# Reading a Nanobody Interface, Change by Change

## The starting design and how it sits

The target is a UPF0033 domain-containing protein, a small domain whose family is known for a conserved cysteine-proline motif, here C22 and P23.

Target sequence: MLKRKRVLSLANKVVDARGRSCPEPVMMTKVALETSSPPIEVLVDNEVAKENVTRFAKSKGFQVKVTEYDEEFKLEIV

The binder is a nanobody, a single antibody domain that usually meets its target through three loops, CDR1, CDR2 and CDR3. Residues are numbered sequentially along each chain as shown.

Starting binder sequence: EVQLVESGGGLVQAGGSLRLSCVASGIISDMDMAAWYRQPPGNERDWVATISIRGREYADSVKGRFTVSRDNAKNTLYLQMNSLEPEDTATYYCWDIFTDIWGQGTLVTVSS

In silico complex, binder last:
């Protein structure tokens, strides 16, 4: 199978934070972590948001796996 | 032992100004990134402004009227609010993002 749709996430929650101003991607991640159990997937569209969400999740004791596609990032929080 | 304490709220007439303060006390982090949020009565908490080493950002609804600033020597974050409107009525909170610590809030009421 050559195509894998990103809709096939097995995360309990998918947070689409692309196009959001700082600090909203972090706030959206915080809310998701408070209301859902990992795995949680967060989508961002810039390096700054990727760095900030990653730092936030790690400060809360989670691990983060980053997958980059073009200028967008998928952060898997576990 | 880290706390954020907002102050400066109160009752003000439309068109008026207020300056809010958020003082960090205890063994606080460097506040690399901090934000103001507000919660209007009966509504969700809305983003207002962010300050970081990369600069300052504002919600469209407050752009040109509000200014966020910081005094690192006093561990204090400020929100200068000018040209206040009744729709600015809310409890205002500061958030130290990477420590995930919030203040208790300070109430701003803008009367017509």
């Amino acid at each position: 199978m050559l195509k894998r749709k990103r809709v096939l996430s097995l995360a309990n929650k998918v947070v689409d934070a692309r196009g959001r101003s700082c600090p909203e991607p972090v706030m959206m991640t915080k809310v998701a972590l408070e209301t859902s159990s990992p795995p949680i997937e967060v989508l961002v569209d810039n390096e700054v948001a990727k760095e900030n969400v990653t730092r936030f999740a790690k400060s809360k004791g989670f691990q983060v796996k980053v997958t980059e596609y073009d200028e967008e990032f998928k952060l898997e929080i576990v | 032992e880290v706390q954020l304490v907002e102050s400066g709220g109160g009752l003000v007439q439309a068109g008026g100004s207020l300056r809010l303060s958020c003082v960090a006390s205890g063994i606080i982090s460097d506040m690399d990134m901090a934000a103001w949020y507000r919660q209007p009565p009966g509504n969700e908490r809305d983003w207002v402004a962010t300050i970081s080493i990369r600069g300052r950002e504002y919600a469209d609804s407050v752009k040109g009227r509000f200014t966020v600033s910081r005094d690192n020597a006093k561990n204090t974050l400020y929100l200068q609010m000018n040209s206040l409107e009744p729709e600015d009525t809310a409890t205002y909170y500061c958030w130290d993002i990477f420590t995930d610590i919030w203040g208790q809030g300070t109430l701003v009421t803008v009367s017509s």

All structures and all verdicts on binding in these notes were computed by a structure prediction model; nothing was measured in an assay, and whether any of these designs really binds is unknown.

In the starting model, the binder covered a patch of the target made of the loop residues S21, C22 and P23 and the faces of nearby helices. The patch had two characters. One part was greasy: the binder's W95 and I97 (CDR3) lay against the target's P23 and V26, with W95 also reaching M27 and K30. The framework residues Y37, W47 and W102 added contacts around P23 and M27, and Y37 hydrogen-bonded to the target's E24. M33 (CDR1) touched C22 and N52, and F98 (CDR3) sat against N52, R55 and F56.

The other part was charged. The binder's D32 (CDR1) paired with the target's R55, R54 (CDR2) with E51, and D100 (CDR3) with both K30 and K60, although D100 also lay near the acidic E34. Finally, T50 (CDR2) hydrogen-bonded to the backbone of C22.

Each trial below altered the best design so far, called the reference. A change was carried forward only if the prediction improved.

## Trial 1: T50D

This change replaced a small, neutral CDR2 side chain with an acidic one. In the reference, T50 hydrogen-bonded to the backbone of the target's C22.

The T50D variant was thought to leave this binder far less able to bind the target, and the reference stayed as it was. The model gave no placement for D50 that could be trusted, so no new contacts can be read. A likely reason is that a full negative charge was costly beside C22 and P23, which offer no opposite charge.

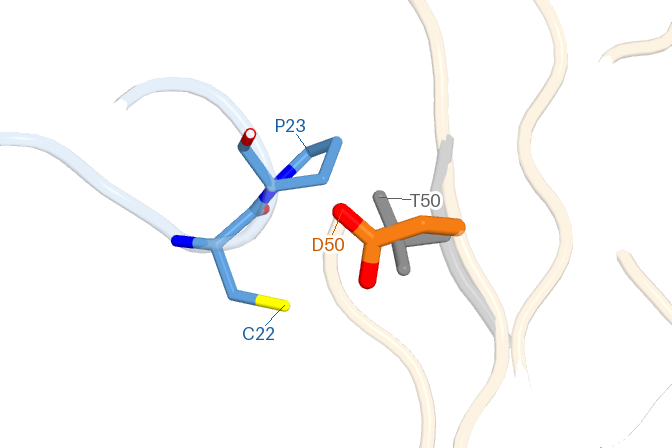
Close-up of T50D laid onto the earlier design's pose, with the old side chain gray, the new one orange and the target's C22 and P23 blue. Here and below, any dashes link polar atoms that lie close in one sampled model; the text counts only contacts that most of the models share.

## Trial 2: R54I

R54, also in CDR2, did two jobs in the reference: it packed against the target's V48 and formed a salt bridge with E51. Isoleucine is greasy and uncharged.

Scored R54I. Predicted verdict: a large loss. The reference was kept. Again the model settled on no reliable pose. Isoleucine could in principle still suit V48, but it cannot pair with the acidic E51, which probably mattered.

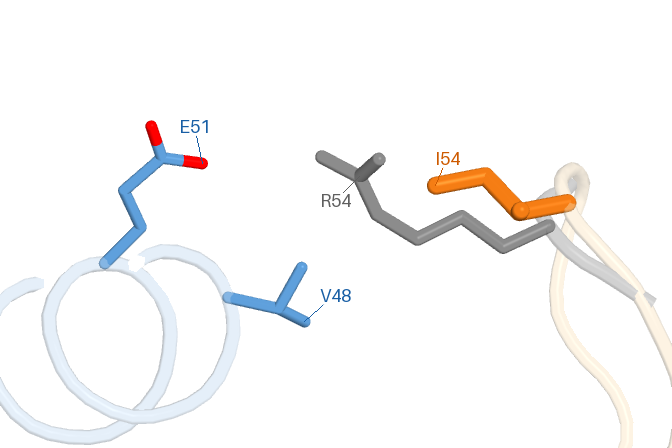
Close-up of R54I laid onto the earlier design's pose, with the target's V48 and E51.

## Trial 3: D32Y

D32 in CDR1 formed a salt bridge with the target's R55. The change put a bulky, neutral aromatic residue in its place.

Against the reference, the D32Y variant lost on predicted affinity, plainly though not drastically, and was set aside. Y32 made only slight contact with R55, and elsewhere the binder's R54 lost its salt bridge with E51. The simplest inference is that tyrosine carries no charge to match R55.

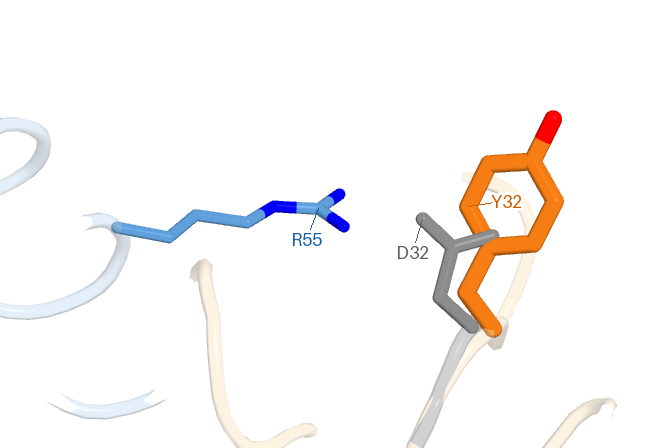
Close-up of D32Y, with the target's R55.

## Trial 4: T50S/I97L/F98L/D100N

Four changes came together. T50 hydrogen-bonded to the backbone of C22; I97 packed on P23 and V26; F98 lay against N52, R55 and F56; and D100 touched F56 while forming salt bridges with K30 and K60.

Once this variant was considered, binding was expected to decrease greatly relative to the reference, which did not change. No dependable pose emerged for any of the four positions. D100N removed the charge that paired with two lysines, a plausible contributor, but the trial cannot divide the blame.

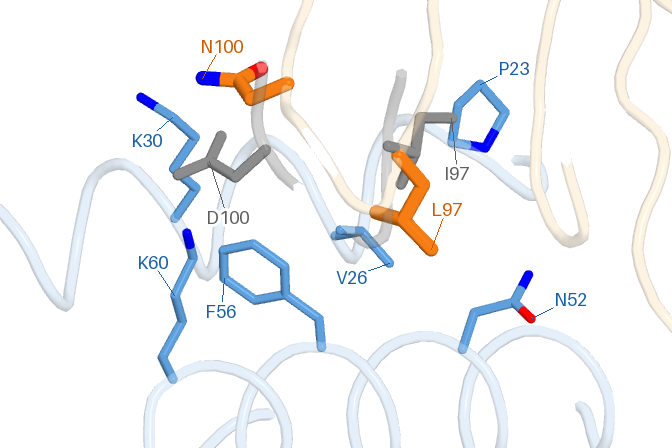
Close-up of D100N and I97L, with the target's P23, V26, K30, N52, F56 and K60.

## Trial 5: M33T/T50I/R54K/I97V

This set touched all three loops. In the reference, M33 packed on C22 and N52, T50 hydrogen-bonded to the backbone of C22, R54 reached V48 and E51, and I97 covered P23 and V26. R54K kept the positive charge; M33T exchanged a long, greasy side chain for a short, more polar one.

With these four changes introduced, the model foresaw much looser binding, so the reference stood. The binder could not be placed with confidence. The lost greasy surface at M33 may have contributed, but nothing here separates it from the other three changes.

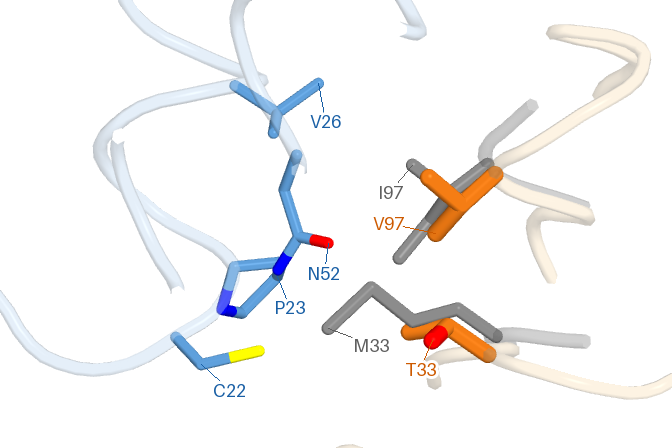
Close-up of I97V and M33T laid onto the earlier design's pose, with the target's C22, P23, V26 and N52.

## Trial 6: M33H/R54D/F98L/D100R

Two of these four changes reversed a charge. R54 had been paired with the target's E51, and D100 with K30 and K60. The other two replaced M33, which packed on C22 and N52, and F98, which packed on N52, R55 and F56.

Model output for the set: severely impaired binding to the target. The reference was unchanged, and no trustworthy contacts were available for the variant. R54D would set acid against acid and D100R base against base, so repulsion is a reasonable guess, though the four effects remain tangled.

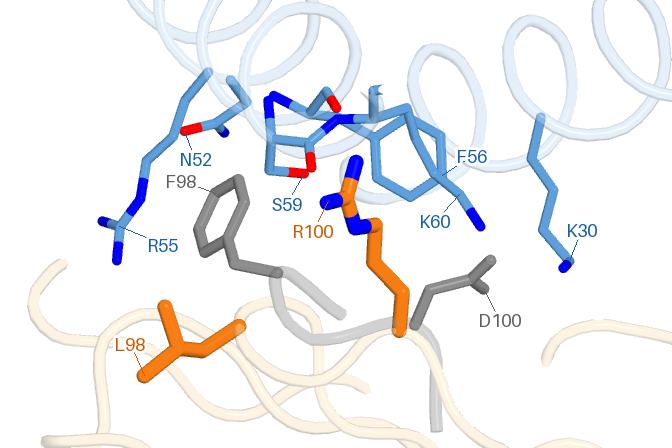
Close-up of D100R and F98L laid onto the earlier design's pose, with the target's K30, N52, R55, F56, S59 and K60.

## Trial 7: I97V

Here the change at position 97 in CDR3 was tried alone. I97 packed on the target's P23 and V26. Valine is also greasy and branched, but one carbon smaller.

The I97V variant was thought to leave this binder better able to bind the target, and it became the new reference. V97 still packed on V26 but no longer on P23, and M33 lost its contact with N52. Fewer contacts do not explain a gain; at most, the result suggests that a smaller greasy side chain was enough here.

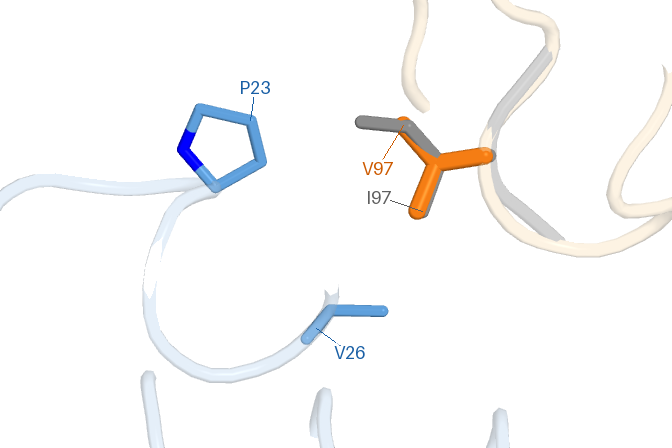
Close-up of I97V, with the target's P23 and V26.

## Trial 8: F98L

F98 in CDR3 packed on the target's N52, R55 and F56. Leucine is greasy too, but smaller and not aromatic.

Scored F98L. Predicted verdict: a large loss, with the reference kept. L98 held on to R55 but lost N52 and F56. Small gains elsewhere, T50 against C22 and V97 against P23, did not make up for it. The broad, flat ring of phenylalanine was probably what leucine could not replace.

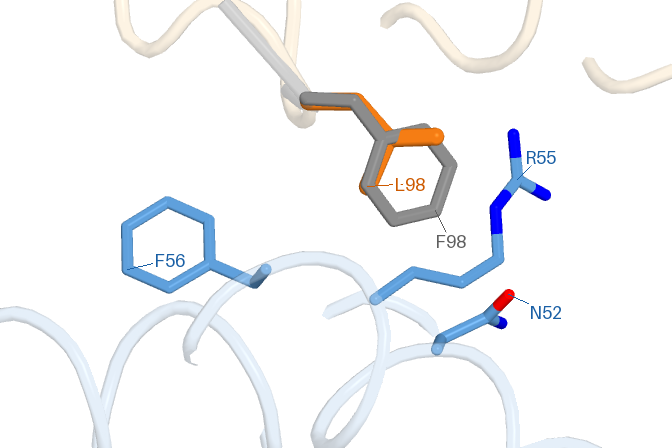
Close-up of F98L, with the target's N52, R55 and F56.

## Trial 9: I53V

I53 sits in CDR2 but had no steady contact with the target. The change trimmed it to valine.

Against the reference, the I53V variant tied on predicted affinity and was not carried forward. V53 had no steady contact either. A mild change in size, away from the target, would be expected to matter little.

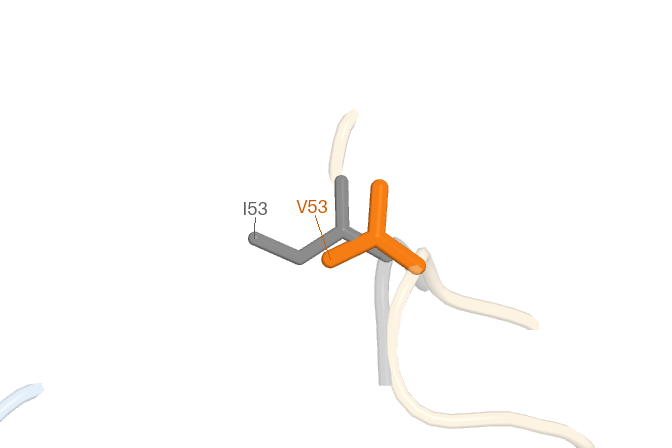
Close-up of I53V, with no target residue close enough to be drawn.

## Trial 10: W95D

W95 in CDR3 was one of the broadest contacts in the reference, lying against the target's P23, V26, M27 and K30. The change put a short, acidic residue there.

Once W95D was considered, binding was expected to decrease greatly relative to the reference, which stayed in place. The model offered no firm pose. Aspartate can neither cover the area of a tryptophan nor sit comfortably against greasy P23, V26 and M27.

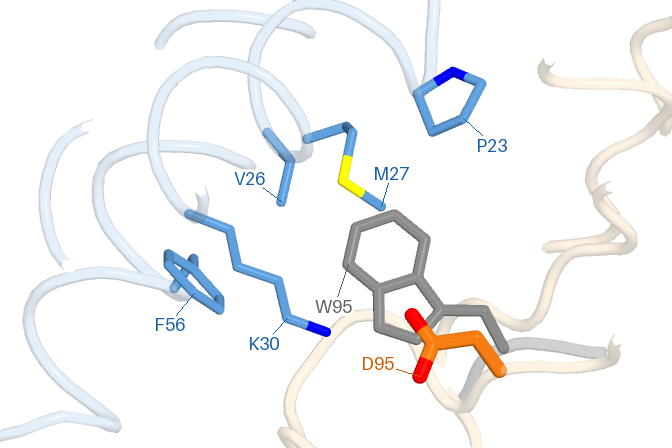
Close-up of W95D, with the target's P23, V26, M27, K30 and F56.

## Trial 11: E57L

E57, at the far end of CDR2, only grazed the target's S21 and C22. The change exchanged its acidic side chain for a greasy one.

With E57L introduced, the model foresaw steady binding, no better and no worse, and the reference was retained. L57 did pack on C22, so a new contact formed without a predicted benefit. Losing a charge that had no partner may have cost little.

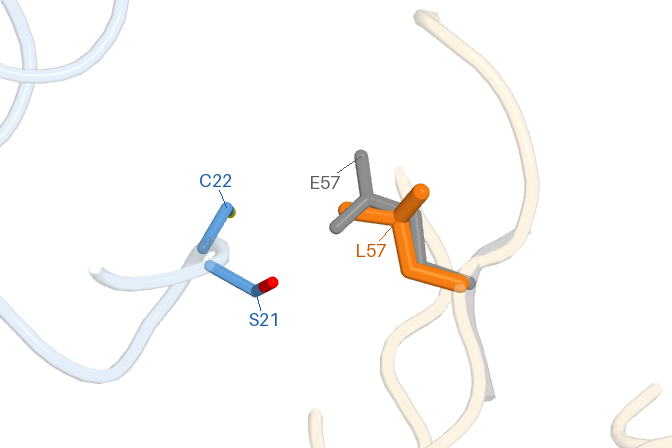
Close-up of E57L, with the target's S21 and C22.

## Trial 12: F98D

This trial returned to F98, which packed on N52, R55 and F56, and replaced it with an acid that could in principle pair with R55.

Model output for F98D: severely impaired binding to the target. The reference held. D98 did form a salt bridge with R55, but D32 lost its own bridge to that same arginine. T50 also gained a contact with C22. The likely lesson is that one charge pair was merely exchanged for another while the aromatic surface was lost.

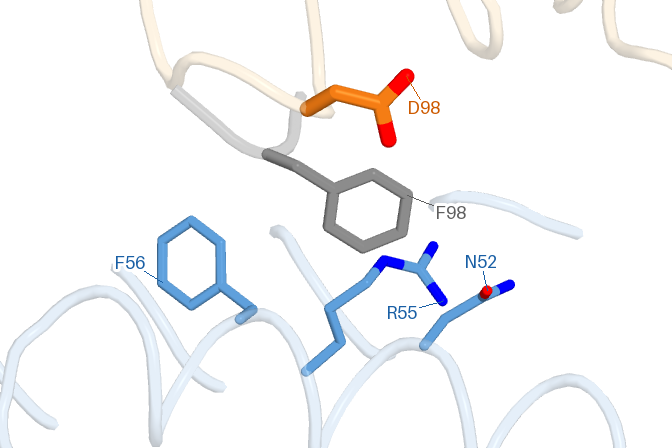
Close-up of F98D, with the target's N52, R55 and F56.

## Trial 13: T99R

T99 lies in CDR3, between F98 and D100, yet had no steady contact with the target. The change introduced a long, positively charged side chain.

The T99R variant was thought to leave this binder better able to bind the target, and it became the new reference. R99 made no steady contact of its own, so the contacts do not explain the gain.

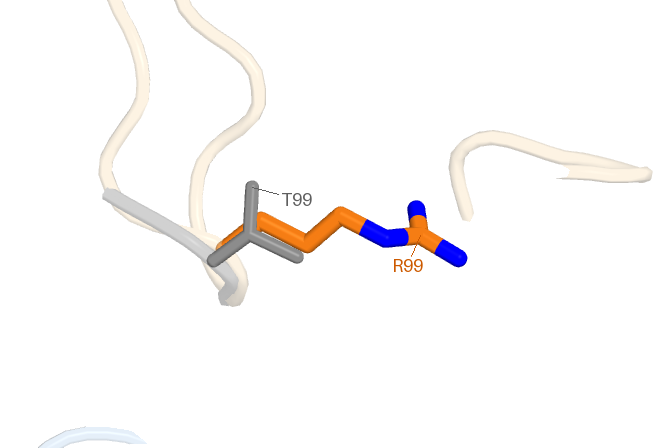
Close-up of T99R, with no target residue close enough to be drawn.

## Trial 14: E57D

In the current reference, E57 hydrogen-bonded to the backbone of the target's C22. Aspartate keeps the negative charge on a shorter side chain.

Scored E57D. Predicted verdict: neutral, so the change was not adopted. D57 scarcely reached C22, and the hydrogen bond was gone. The shorter side chain probably accounts for the lost reach, and the bond seems to have been worth little.

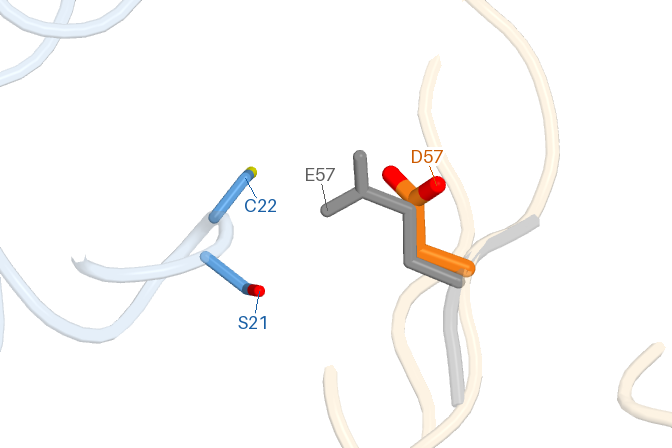
Close-up of E57D, with the target's S21 and C22.

## Trial 15: A34V

A34 belongs to CDR1 but had no steady contact with the target. The change made it slightly larger and still greasy.

Against the reference, the A34V variant tied on predicted affinity and was left behind. V34 touched nothing steadily on the target, in keeping with a modest change away from the contact surface.

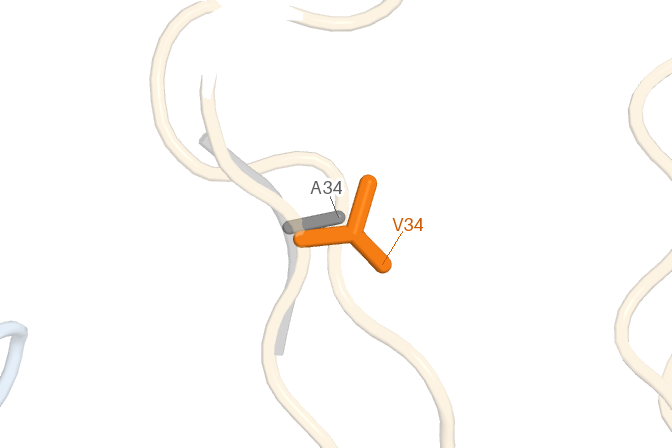
Close-up of A34V, with no target residue close enough to be drawn.

## Trial 16: D30R/T50V/R56T/E57D

Two of these four positions, D30 in CDR1 and R56 in CDR2, had no steady contact with the target. T50 packed on C22 and P23 and hydrogen-bonded to the backbone of C22. E57 hydrogen-bonded to that backbone too.

Once the set was considered, binding was expected to increase relative to the reference, and all four changes were carried forward. V50 kept its packing on C22 and P23 without the hydrogen bond, D57 only brushed S21, and R30 and T56 made no steady contact. Valine's greasy side chain plausibly suited C22 and P23, but the gain belongs to the set, not to any one change.

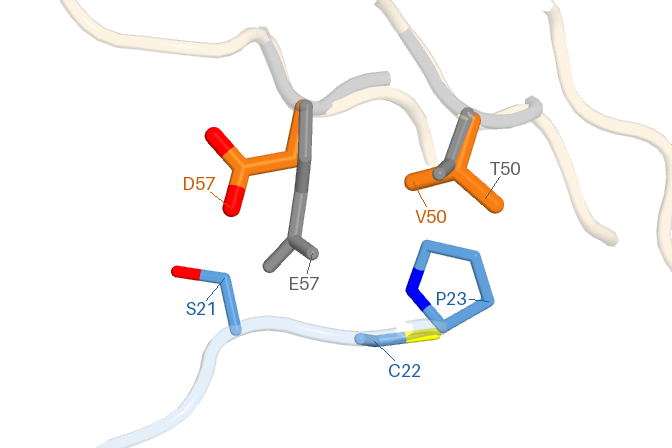
Close-up of T50V and E57D, with the target's S21, C22 and P23.

## Trial 17: D32N/R54E/W95Y/D100N

All four changes fell on contact residues. D32 packed on and paired with R55; R54 packed on V48 and paired with E51; W95 covered P23, V26, M27 and K30; D100 touched F56 and bridged K30 and K60.

With this set introduced, the model foresaw much looser binding, and the reference remained. No pose could be relied on. D32N and D100N removed paired charges, and R54E placed an acid opposite E51, so weakened electrostatics are a fair suspicion. The part played by W95Y cannot be told.

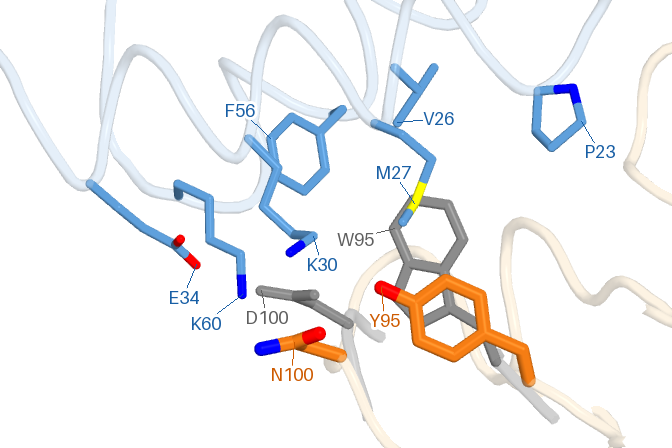
Close-up of W95Y and D100N, with the target's P23, V26, M27, K30, E34, F56 and K60.

## Trial 18: D32R

This trial altered D32 alone, reversing its charge. D32 packed on the target's R55 and formed a salt bridge with it.

Model output for D32R: impaired binding to the target, a plain loss, so the reference kept its aspartate. R32 still packed on R55, but now as one positive charge beside another, which probably explains the setback. A new hydrogen bond from the backbone of F98 to the target's S59 did not compensate.

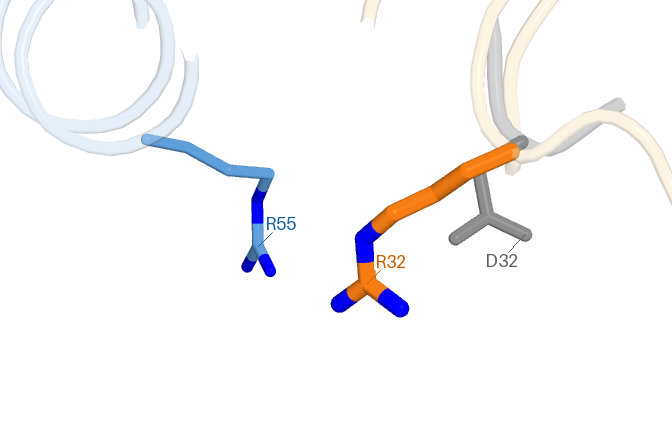
Close-up of D32R, with the target's R55.

## Trial 19: M33Q/R54N/V97A/D100V

M33 packed on C22, R54 on V48 with a salt bridge to E51, and V97 on V26. D100 touched F56 and bridged K30 and K60. The four changes removed both charges and cut back greasy surface.

This variant was thought to leave the binder far less able to bind the target, and the reference was not replaced. The model found no convincing pose. Losing the partners of E51, K30 and K60 is a likely factor, though its share cannot be isolated.

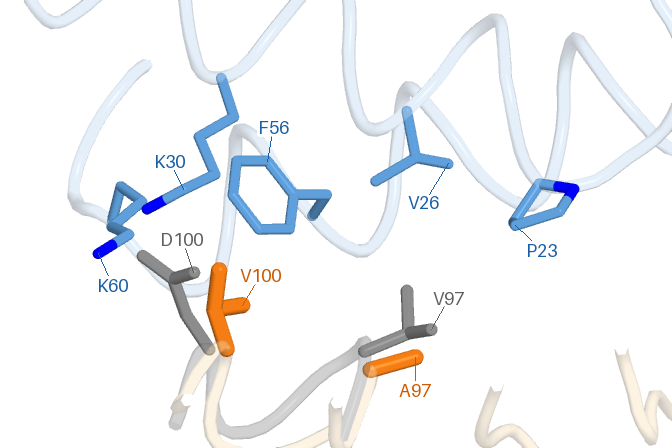
Close-up of D100V and V97A laid onto the earlier design's pose, with the target's P23, V26, K30, F56 and K60.

## The best design

The best design was the one reached in trial 16. It carries I97V, T99R, D30R, T50V, R56T and E57D, and was predicted to bind far better than the starting design.

Final binder sequence: EVQLVESGGGLVQAGGSLRLSCVASGIISRMDMAAWYRQPPGNERDWVAVISIRGTDYADSVKGRFTVSRDNAKNTLYLQMNSLEPEDTATYYCWDVFRDIWGQGTLVTVSS

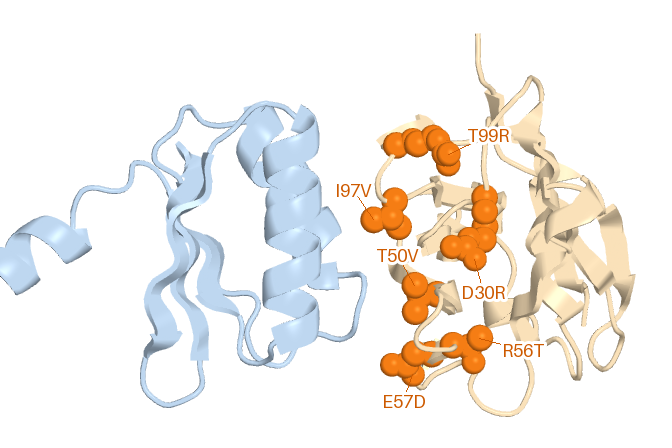
The whole final complex, with the target pale blue, the binder pale orange and the side chains that differ from the start shown as orange spheres.

## What this target wants from a binder

The predictions favor a binder that answers both characters of the patch. Against the greasy part, around P23, V26 and M27, they favor a large aromatic at 95: aspartate there was heavily penalized, while tyrosine was tried only among other changes. At 98 they favor phenylalanine, facing N52, R55 and F56, since leucine and aspartate each failed badly alone. Position 97 seems to want a modest greasy residue. Valine beat isoleucine in the one clean comparison, while leucine and alanine appeared only in mixed sets that failed.

Against the charged part, they favor an acid at 32 for R55, where both tyrosine and arginine lost alone. They favor arginine at 54 for V48 and E51. Isoleucine failed there alone; lysine, aspartate, glutamate and asparagine failed only in company. An acid at 100, facing K30 and K60, looks valuable, but every replacement came with other changes, so that advice is less certain. The same caution applies to keeping methionine at 33.

At 50, beside C22 and P23, a small uncharged side chain is the safer choice. Aspartate was strongly disfavored, whereas valine belonged to an improved set even without threonine's hydrogen bond. Position 57 appears tolerant, as do 34 and 53 for the mild changes tried. The framework residues Y37, W47 and W102 also touch the target, but were never tested.

What to avoid, on these predictions, is an acid in the greasy patch, a charge facing its own kind, or the loss of the aromatic ring at 98. T99R is a reminder to stay modest: a change can be predicted to help without any visible contact to explain it.